# Side-chain changes in a nanobody against a DUF3168 protein

The target was a DUF3168 domain-containing protein from Streptosporangiaceae.

Target sequence: MTPLPSRPLVDALLASWRAAVPDTLKIHDAQASPDAEPPYAVAYFDTGMKSGFHRDLTNDGPNELRYQITSVGATRDQAAWVADKMAAAVLGTVATVSGRRVWPAIEEGSQPVRREDDGTALFFATAQYLTRSDPT

Starting nanobody, numbered sequentially along the chain: QVKLQESGGGLVQPGGSLRLSCASSVPISYFNKMGWYRQAPGKQRELVAGIWDKGTTLYADSVKGRFTISRDDAKNTVFLQMNSLTTEDTAVYYCNADYGRGGAGYDYWGQGTQVTVSS

All structures and effects on binding described here came from computation, and none was measured.

## Candidate 1: K54H

The binder's Lys54, in CDR2, lay against target Glu108 and Gly109. Replacing it with histidine was predicted to be severely damaging, so the starting design remained the incumbent.

The candidate could not be placed reliably on the target. Lysine offers a long, flexible chain and a positive charge, and the shorter, mostly neutral histidine probably suited this acidic patch less well.

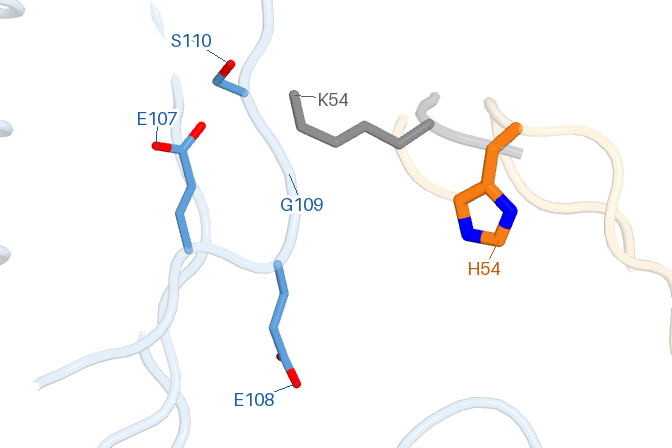
K54H beside target Glu107, Glu108, Gly109 and Ser110, with the old side chain in gray, the new one in orange and target residues in blue. Throughout, dashed lines are the polar contacts of just the one model drawn; the description keeps to bonds found in a majority of the models.

## Candidate 2: D53S, G102A and G105F

Asp53 in CDR2 hydrogen-bonded to target Gln111 and the backbone of Ser110. In CDR3, Gly102 grazed target Tyr44 and Gln68, while Gly105 had no lasting contact. With serine, alanine and phenylalanine in their respective places, the candidate ranked better, and all three changes were carried forward.

Ser53 kept only the Ser110 bond, Ala102 brushed Tyr44, and Phe105 found no steady partner. Elsewhere, binder Trp52 gained packing against target Arg66 and Glu108, binder Asn32 bonded to target Thr126, and binder Tyr99 lost hydrogen bonds. The benefit may have come from this resettling, but no single change could be credited.

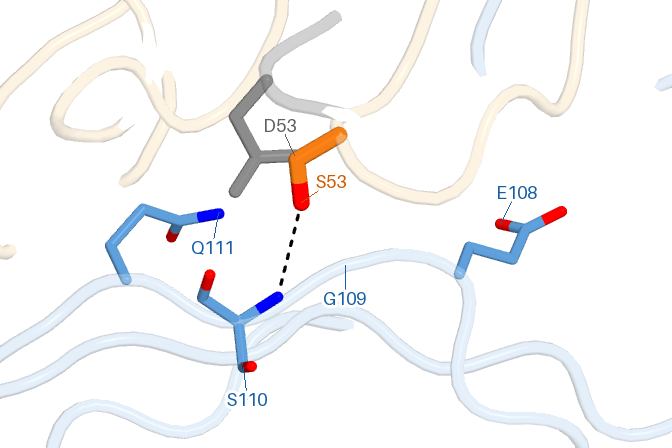
D53S beside target Glu108, Gly109, Ser110 and Gln111.

## Candidate 3: T56K

Thr56 in CDR2 rested on target Glu108. Lysine at this position brought a large predicted loss and was not kept.

No dependable binding arrangement emerged. Although lysine complements glutamate in charge, it may have been too long for this spot. A nearby opposite charge helps little if the side chain cannot fit.

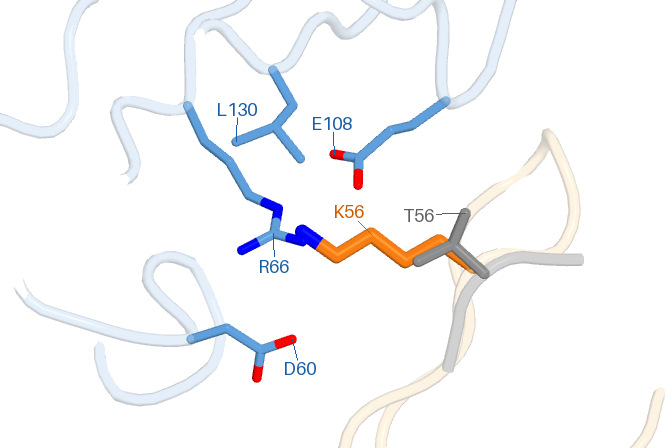
T56K laid onto the incumbent's pose, near target Asp60, Arg66, Glu108 and Leu130.

## Candidate 4: N32S, T56K and Y99R

These changes spanned all three binding loops. Asn32 in CDR1 hydrogen-bonded to target Gln68, Thr126 and Gln128, Thr56 in CDR2 touched target Glu108, and Tyr99 in CDR3 leaned on target Arg114. The combination ranked far worse, and the incumbent stayed.

Its placement on the target was uncertain. T56K had already been damaging alone and might have sufficed here. Serine could also have shortened the reach of position 32, and Arg99 could have repelled Arg114, but these effects could not be separated.

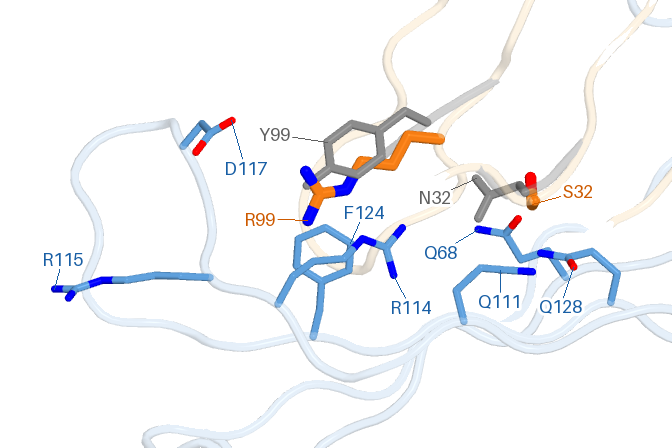
N32S and Y99R laid onto the incumbent's pose, near target Gln68, Arg114, Asp117 and Gln128.

## Candidate 5: R101G

Arg101 in CDR3 formed a salt bridge with target Glu116, hydrogen-bonded to Tyr40 and packed against Thr70 and Phe124. Its backbone also bonded to Thr70. The change to glycine was computed to be highly unfavorable and was dropped.

The modelling gave no trustworthy complex. Glycine removes both charge and packing surface while making a loop more flexible, and any of these could have contributed.

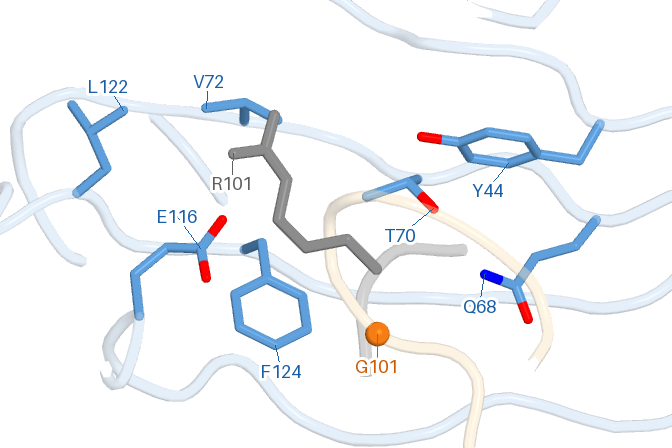
R101G among target residues including Thr70, Glu116 and Phe124.

## Candidate 6: T56S

This change removed a methyl group from Thr56, the CDR2 residue against target Glu108, while preserving the hydroxyl. It was predicted to be advantageous, and the candidate became the incumbent.

Ser56 still lay against Glu108, so the contacts did not explain the gain. Taken with the lysine result, it suggested a site with little room to spare.

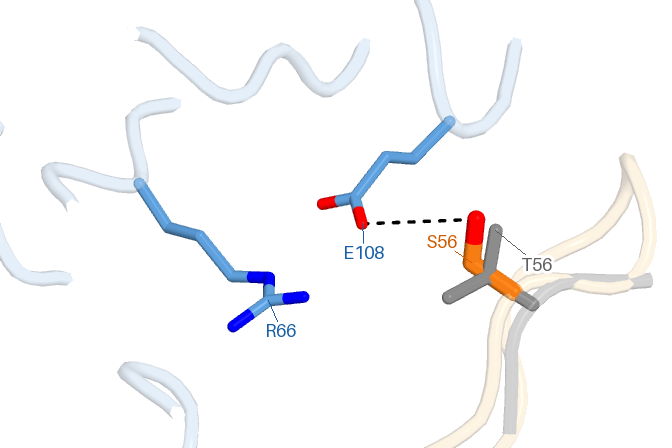
T56S beside target Arg66 and Glu108.

## Candidate 7: G100T

Gly100 in CDR3 made only glancing contact with target Gln68, Arg114, Phe124 and Thr126. Threonine here produced a predicted gain and joined the incumbent.

Thr100 hydrogen-bonded to Gln68 and packed against Phe124 and Thr126. The binder also shifted: its Arg101 gave up bonds to target Tyr40, Gln68 and Thr70 and formed a salt bridge with Asp117, while its Ala102 reached target Glu116 and Asp118. With both a hydroxyl and a methyl group, threonine plausibly matched a partly polar, partly aromatic surface that glycine had left unfilled.

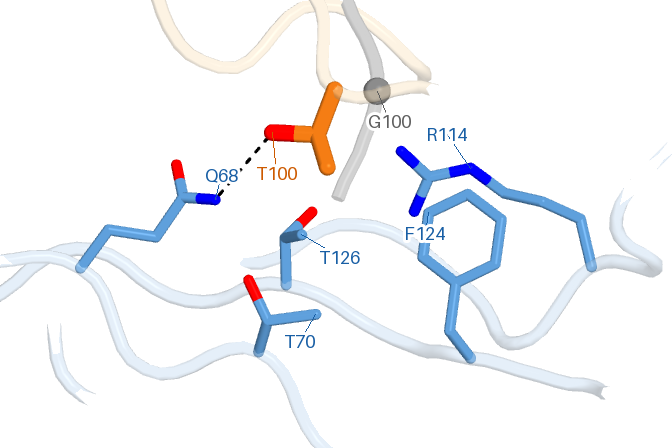
G100T among target Gln68, Thr70, Arg114, Phe124 and Thr126.

## Candidate 8: S56K, L58S and N96S

In CDR2, Ser56 sat against target Glu108 and Leu58 against target Leu57. Asn96 in CDR3 had no regular partner. Changing all three was predicted to make the nanobody bind much more weakly, and none was retained.

In a shifted pose, neither Lys56 nor Ser58 held a contact, although Ser96 met target Phe53. Binder Asn32 lost its bonds to target Gln68 and Thr126. Lysine at 56 was again a suspect, as was the loss of hydrophobic packing between the leucines.

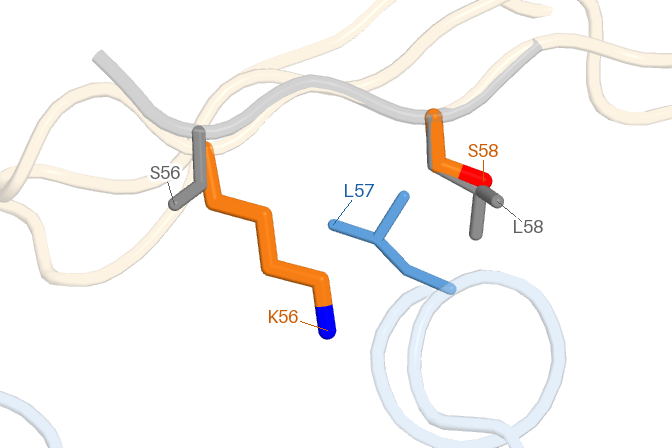
L58S and S56K near target Leu57, with the old binder laid onto the new pose.

## Candidate 9: K33F

Lys33 in CDR1 packed against target Phe53. The phenylalanine variant ranked far worse, leaving the incumbent in place.

Phe33 only skimmed Phe53. The binder moved, losing the hydrogen bonds from its Phe31 backbone to target Gln111 and from its Asn32 to target Thr126 and Gln128. Aromatic rings can pair well, but here a rigid ring apparently could not follow the path of lysine's flexible chain.

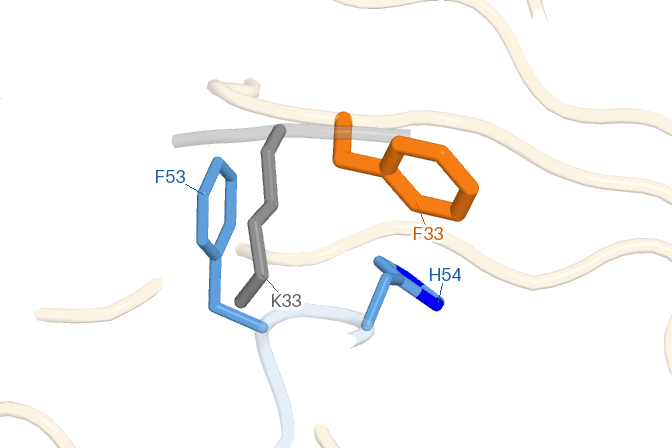
K33F beside target Phe53 and His54.

## Candidate 10: S29H

Ser29 in CDR1 lightly touched target Ser110, Gln111 and Pro112. Histidine was predicted to be tolerated, ranking about level with the incumbent, which kept its serine.

His29 settled against Pro112. This position probably lay at the rim of the interface, where a ring could be accommodated without contributing much.

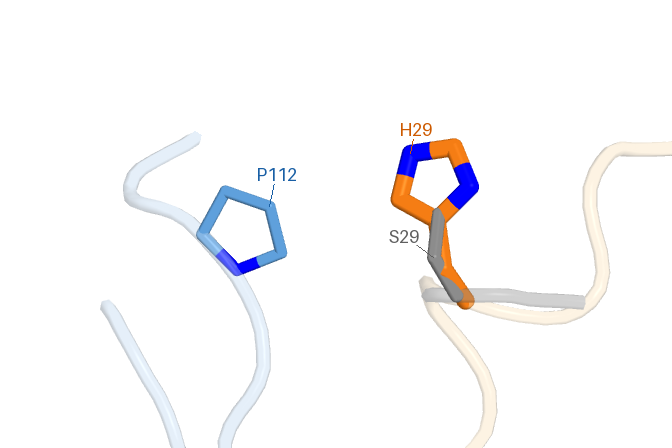
S29H beside target Pro112.

## Candidate 11: Y30S, G50E and S56N

Tyr30 in CDR1 lay across target Pro112 and Arg114. In CDR2, Gly50 had no consistent contact, and Ser56 touched target Glu108. Together, the changes were computed to be strongly unfavorable and were discarded.

Ser30 merely brushed target Gln111, Glu50 formed a salt bridge with target Arg55, and Asn56 stayed on Glu108. The pose shifted, and binder Thr100 left target Phe124. The new charge pairing seemingly could not offset the lost packing, although the responsible change was not isolated.

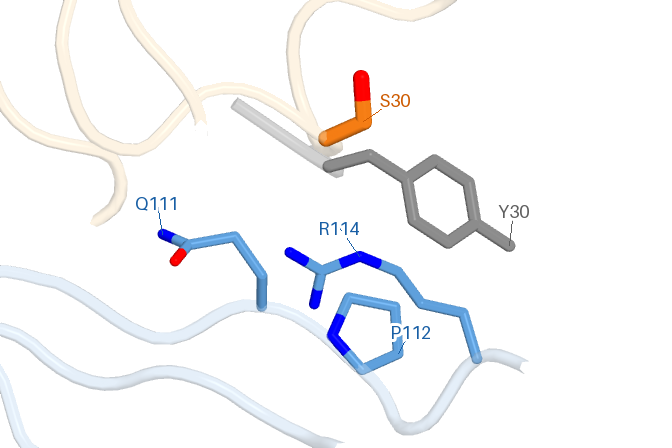
Y30S beside target Gln111, Pro112 and Arg114.

## Candidate 12: F31A, G35F and F105Y

In CDR1, Phe31 bonded through its backbone to target Gln111, and Gly35 made no steady contact. Phe105 in CDR3 had by now come to rest on target Tyr44 and Gln68. This candidate showed a large predicted loss, so the incumbent stood.

Ala31 preserved the backbone bond, Phe35 grazed target Thr58, and Tyr105 disengaged as the binder shifted. Binder Thr100 also lost its Gln68 bond and Phe124 packing. Added bulk at 35, weaker loop support at 31 and the extra hydroxyl at 105 were all possible causes.

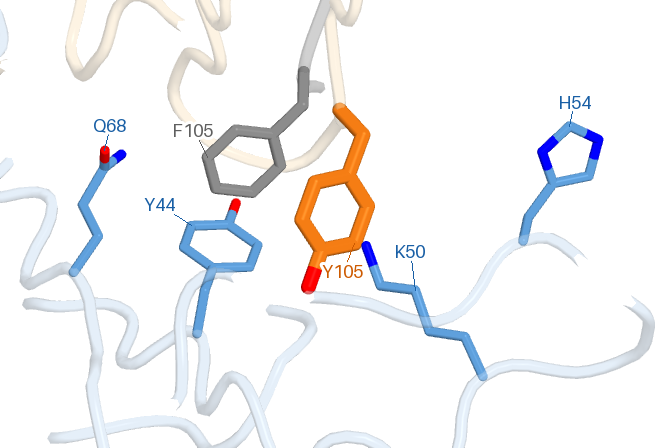
F105Y near target Tyr44, Lys50, His54 and Gln68.

## Candidate 13: W52F, T100V and F105G

Trp52 in CDR2 packed against target Arg66, Glu108 and Gln128. In CDR3, Thr100 engaged target Gln68, Phe124 and Thr126, and Phe105 covered target Tyr44 and Gln68. The triple change was predicted to be very damaging and was not adopted.

Phe52 lay against target Leu57 instead, and Gly105 had no lasting contact. Val100 touched Gln68 and Thr126 and made a backbone bond to target Arg114, but lacked threonine's hydroxyl for bonding to Gln68. Each change removed something from the interface, so the cost may have been shared.

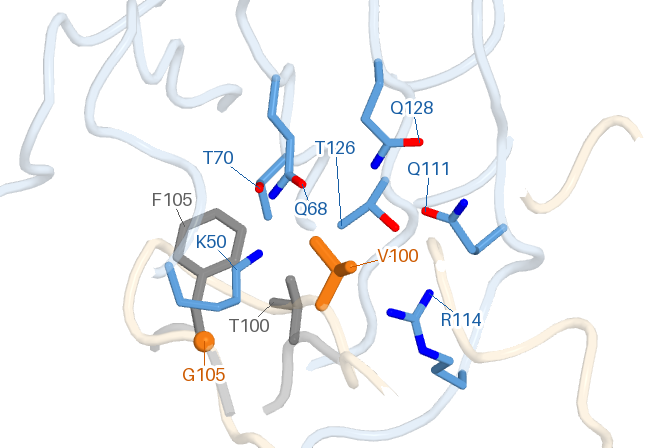
T100V and F105G among target residues including Gln68, Arg114 and Thr126.

## Candidate 14: S53G

Ser53 in CDR2 hydrogen-bonded to the backbone of target Ser110. With glycine there, the design ranked far worse, and serine stayed.

Gly53 formed a backbone-to-backbone bond with target Glu108 instead. Farther away, binder Asn32 lost its bonds to target Thr126 and Gln128, and binder Thr100 left target Phe124. Both aspartate and serine had reached Ser110, suggesting that this side-chain bond helped align the wider interface.

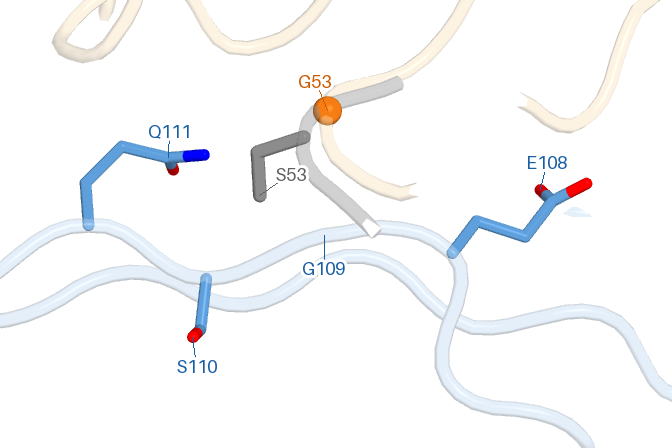
S53G beside target Glu108, Gly109, Ser110 and Gln111.

## Candidate 15: W52E

Glutamate replaced CDR2's Trp52, whose ring spanned target Arg66, Glu108 and Gln128. The candidate was predicted to bind far more weakly and was set aside.

No convincing bound arrangement was found. Glutamate might have paired with Arg66, but losing the broad ring and placing a negative charge near Glu108 probably outweighed any such attraction.

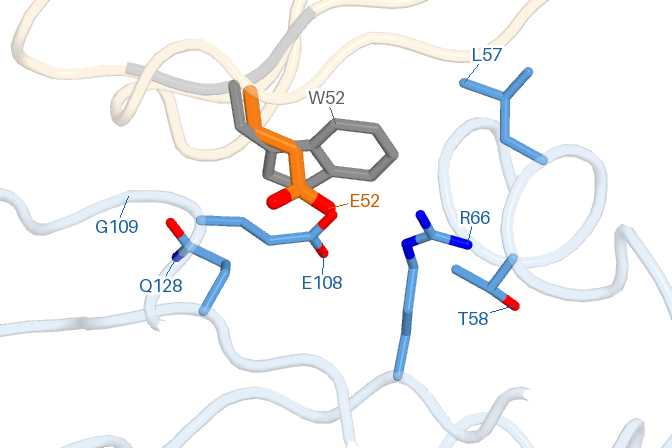
W52E laid onto the incumbent's pose, near target Leu57, Arg66, Glu108 and Gln128.

## Candidate 16: N32S

Asn32 in CDR1, hydrogen-bonded to target Gln68, Thr126 and Gln128, was changed to serine on its own. The result was computed to be unfavorable, and asparagine was retained.

Ser32 kept only the Gln68 bond. Asparagine's longer amide has separate donor and acceptor groups, which likely let it bridge target strands that a short hydroxyl could not span.

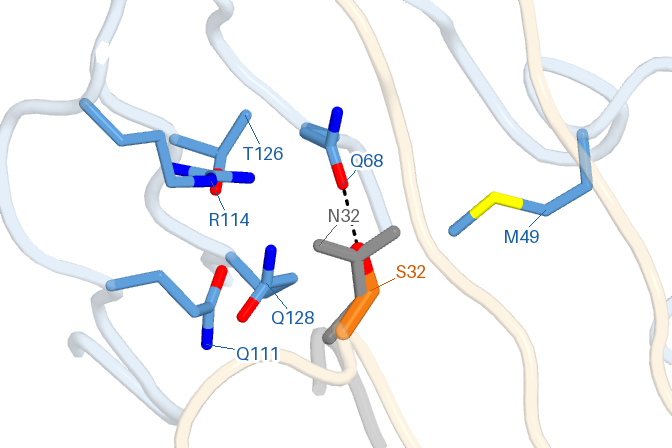
N32S among target residues including Gln68, Thr126 and Gln128.

## Candidate 17: R101V

In the incumbent, CDR3's Arg101 lay against target Asp117 and formed a salt bridge with it. Valine gave a predicted loss and was not carried forward.

The pose shifted, leaving Val101 in faint contact with target Glu116 and Phe124. Like the glycine result in an earlier background, this suggested that the acidic loop favored a long, positively charged partner.

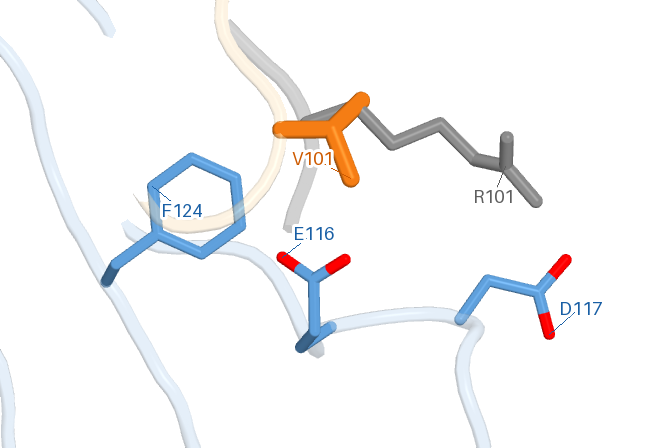
R101V beside target Glu116, Asp117 and Phe124.

## The resulting design and the target's preferences

Candidate 7 was the best design overall. It carried D53S, T56S, G100T, G102A and G105F, ranked far better than the start, and had a confidently predicted interface.

Final sequence: QVKLQESGGGLVQPGGSLRLSCASSVPISYFNKMGWYRQAPGKQRELVAGIWSKGSTLYADSVKGRFTISRDDAKNTVFLQMNSLTTEDTAVYYCNADYTRAGAFYDYWGQGTQVTVSS

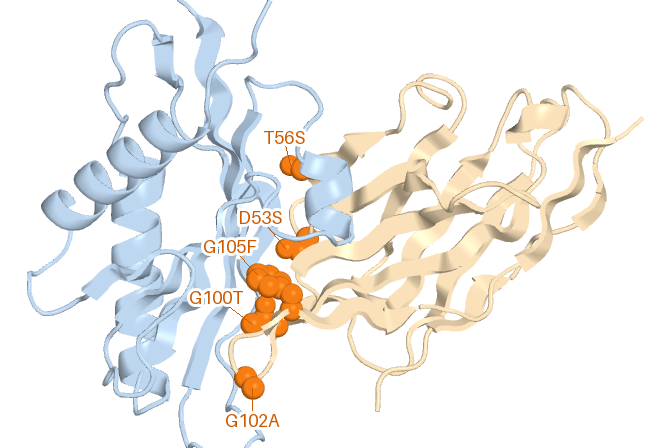
The whole final complex, with the target in pale blue, the binder in pale orange and the side chains that differ from the start as orange spheres.

On the target's strands, the predictions favored polar groups with suitable reach: binder Asn32 for target Gln68, Thr126 and Gln128, and binder Thr100 for bonding to Gln68 while packing against Phe124. Along target residues 107 to 110, they favored a CDR2 with a broad aromatic ring at 52, a small hydrogen-bonding side chain at 53, lysine at 54 and a small residue at 56.

Around this center, the preferred model placed binder Lys33, Leu47 and Leu58 against the helical patch of target Phe53 and Leu57, and paired binder Arg101 with target Asp117. Binder Tyr30 covered target Pro112 and Arg114, and binder Phe105 covered target Tyr44 and Gln68, although neither ring was tested alone.

The predictions disfavored glycine at binder positions 53 and 101, valine at 101, serine at 32, phenylalanine at 33, histidine at 54, glutamate at 52 and lysine at 56. They generally favored preserving the network around Asn32 and Thr100 over adding an attractive contact elsewhere.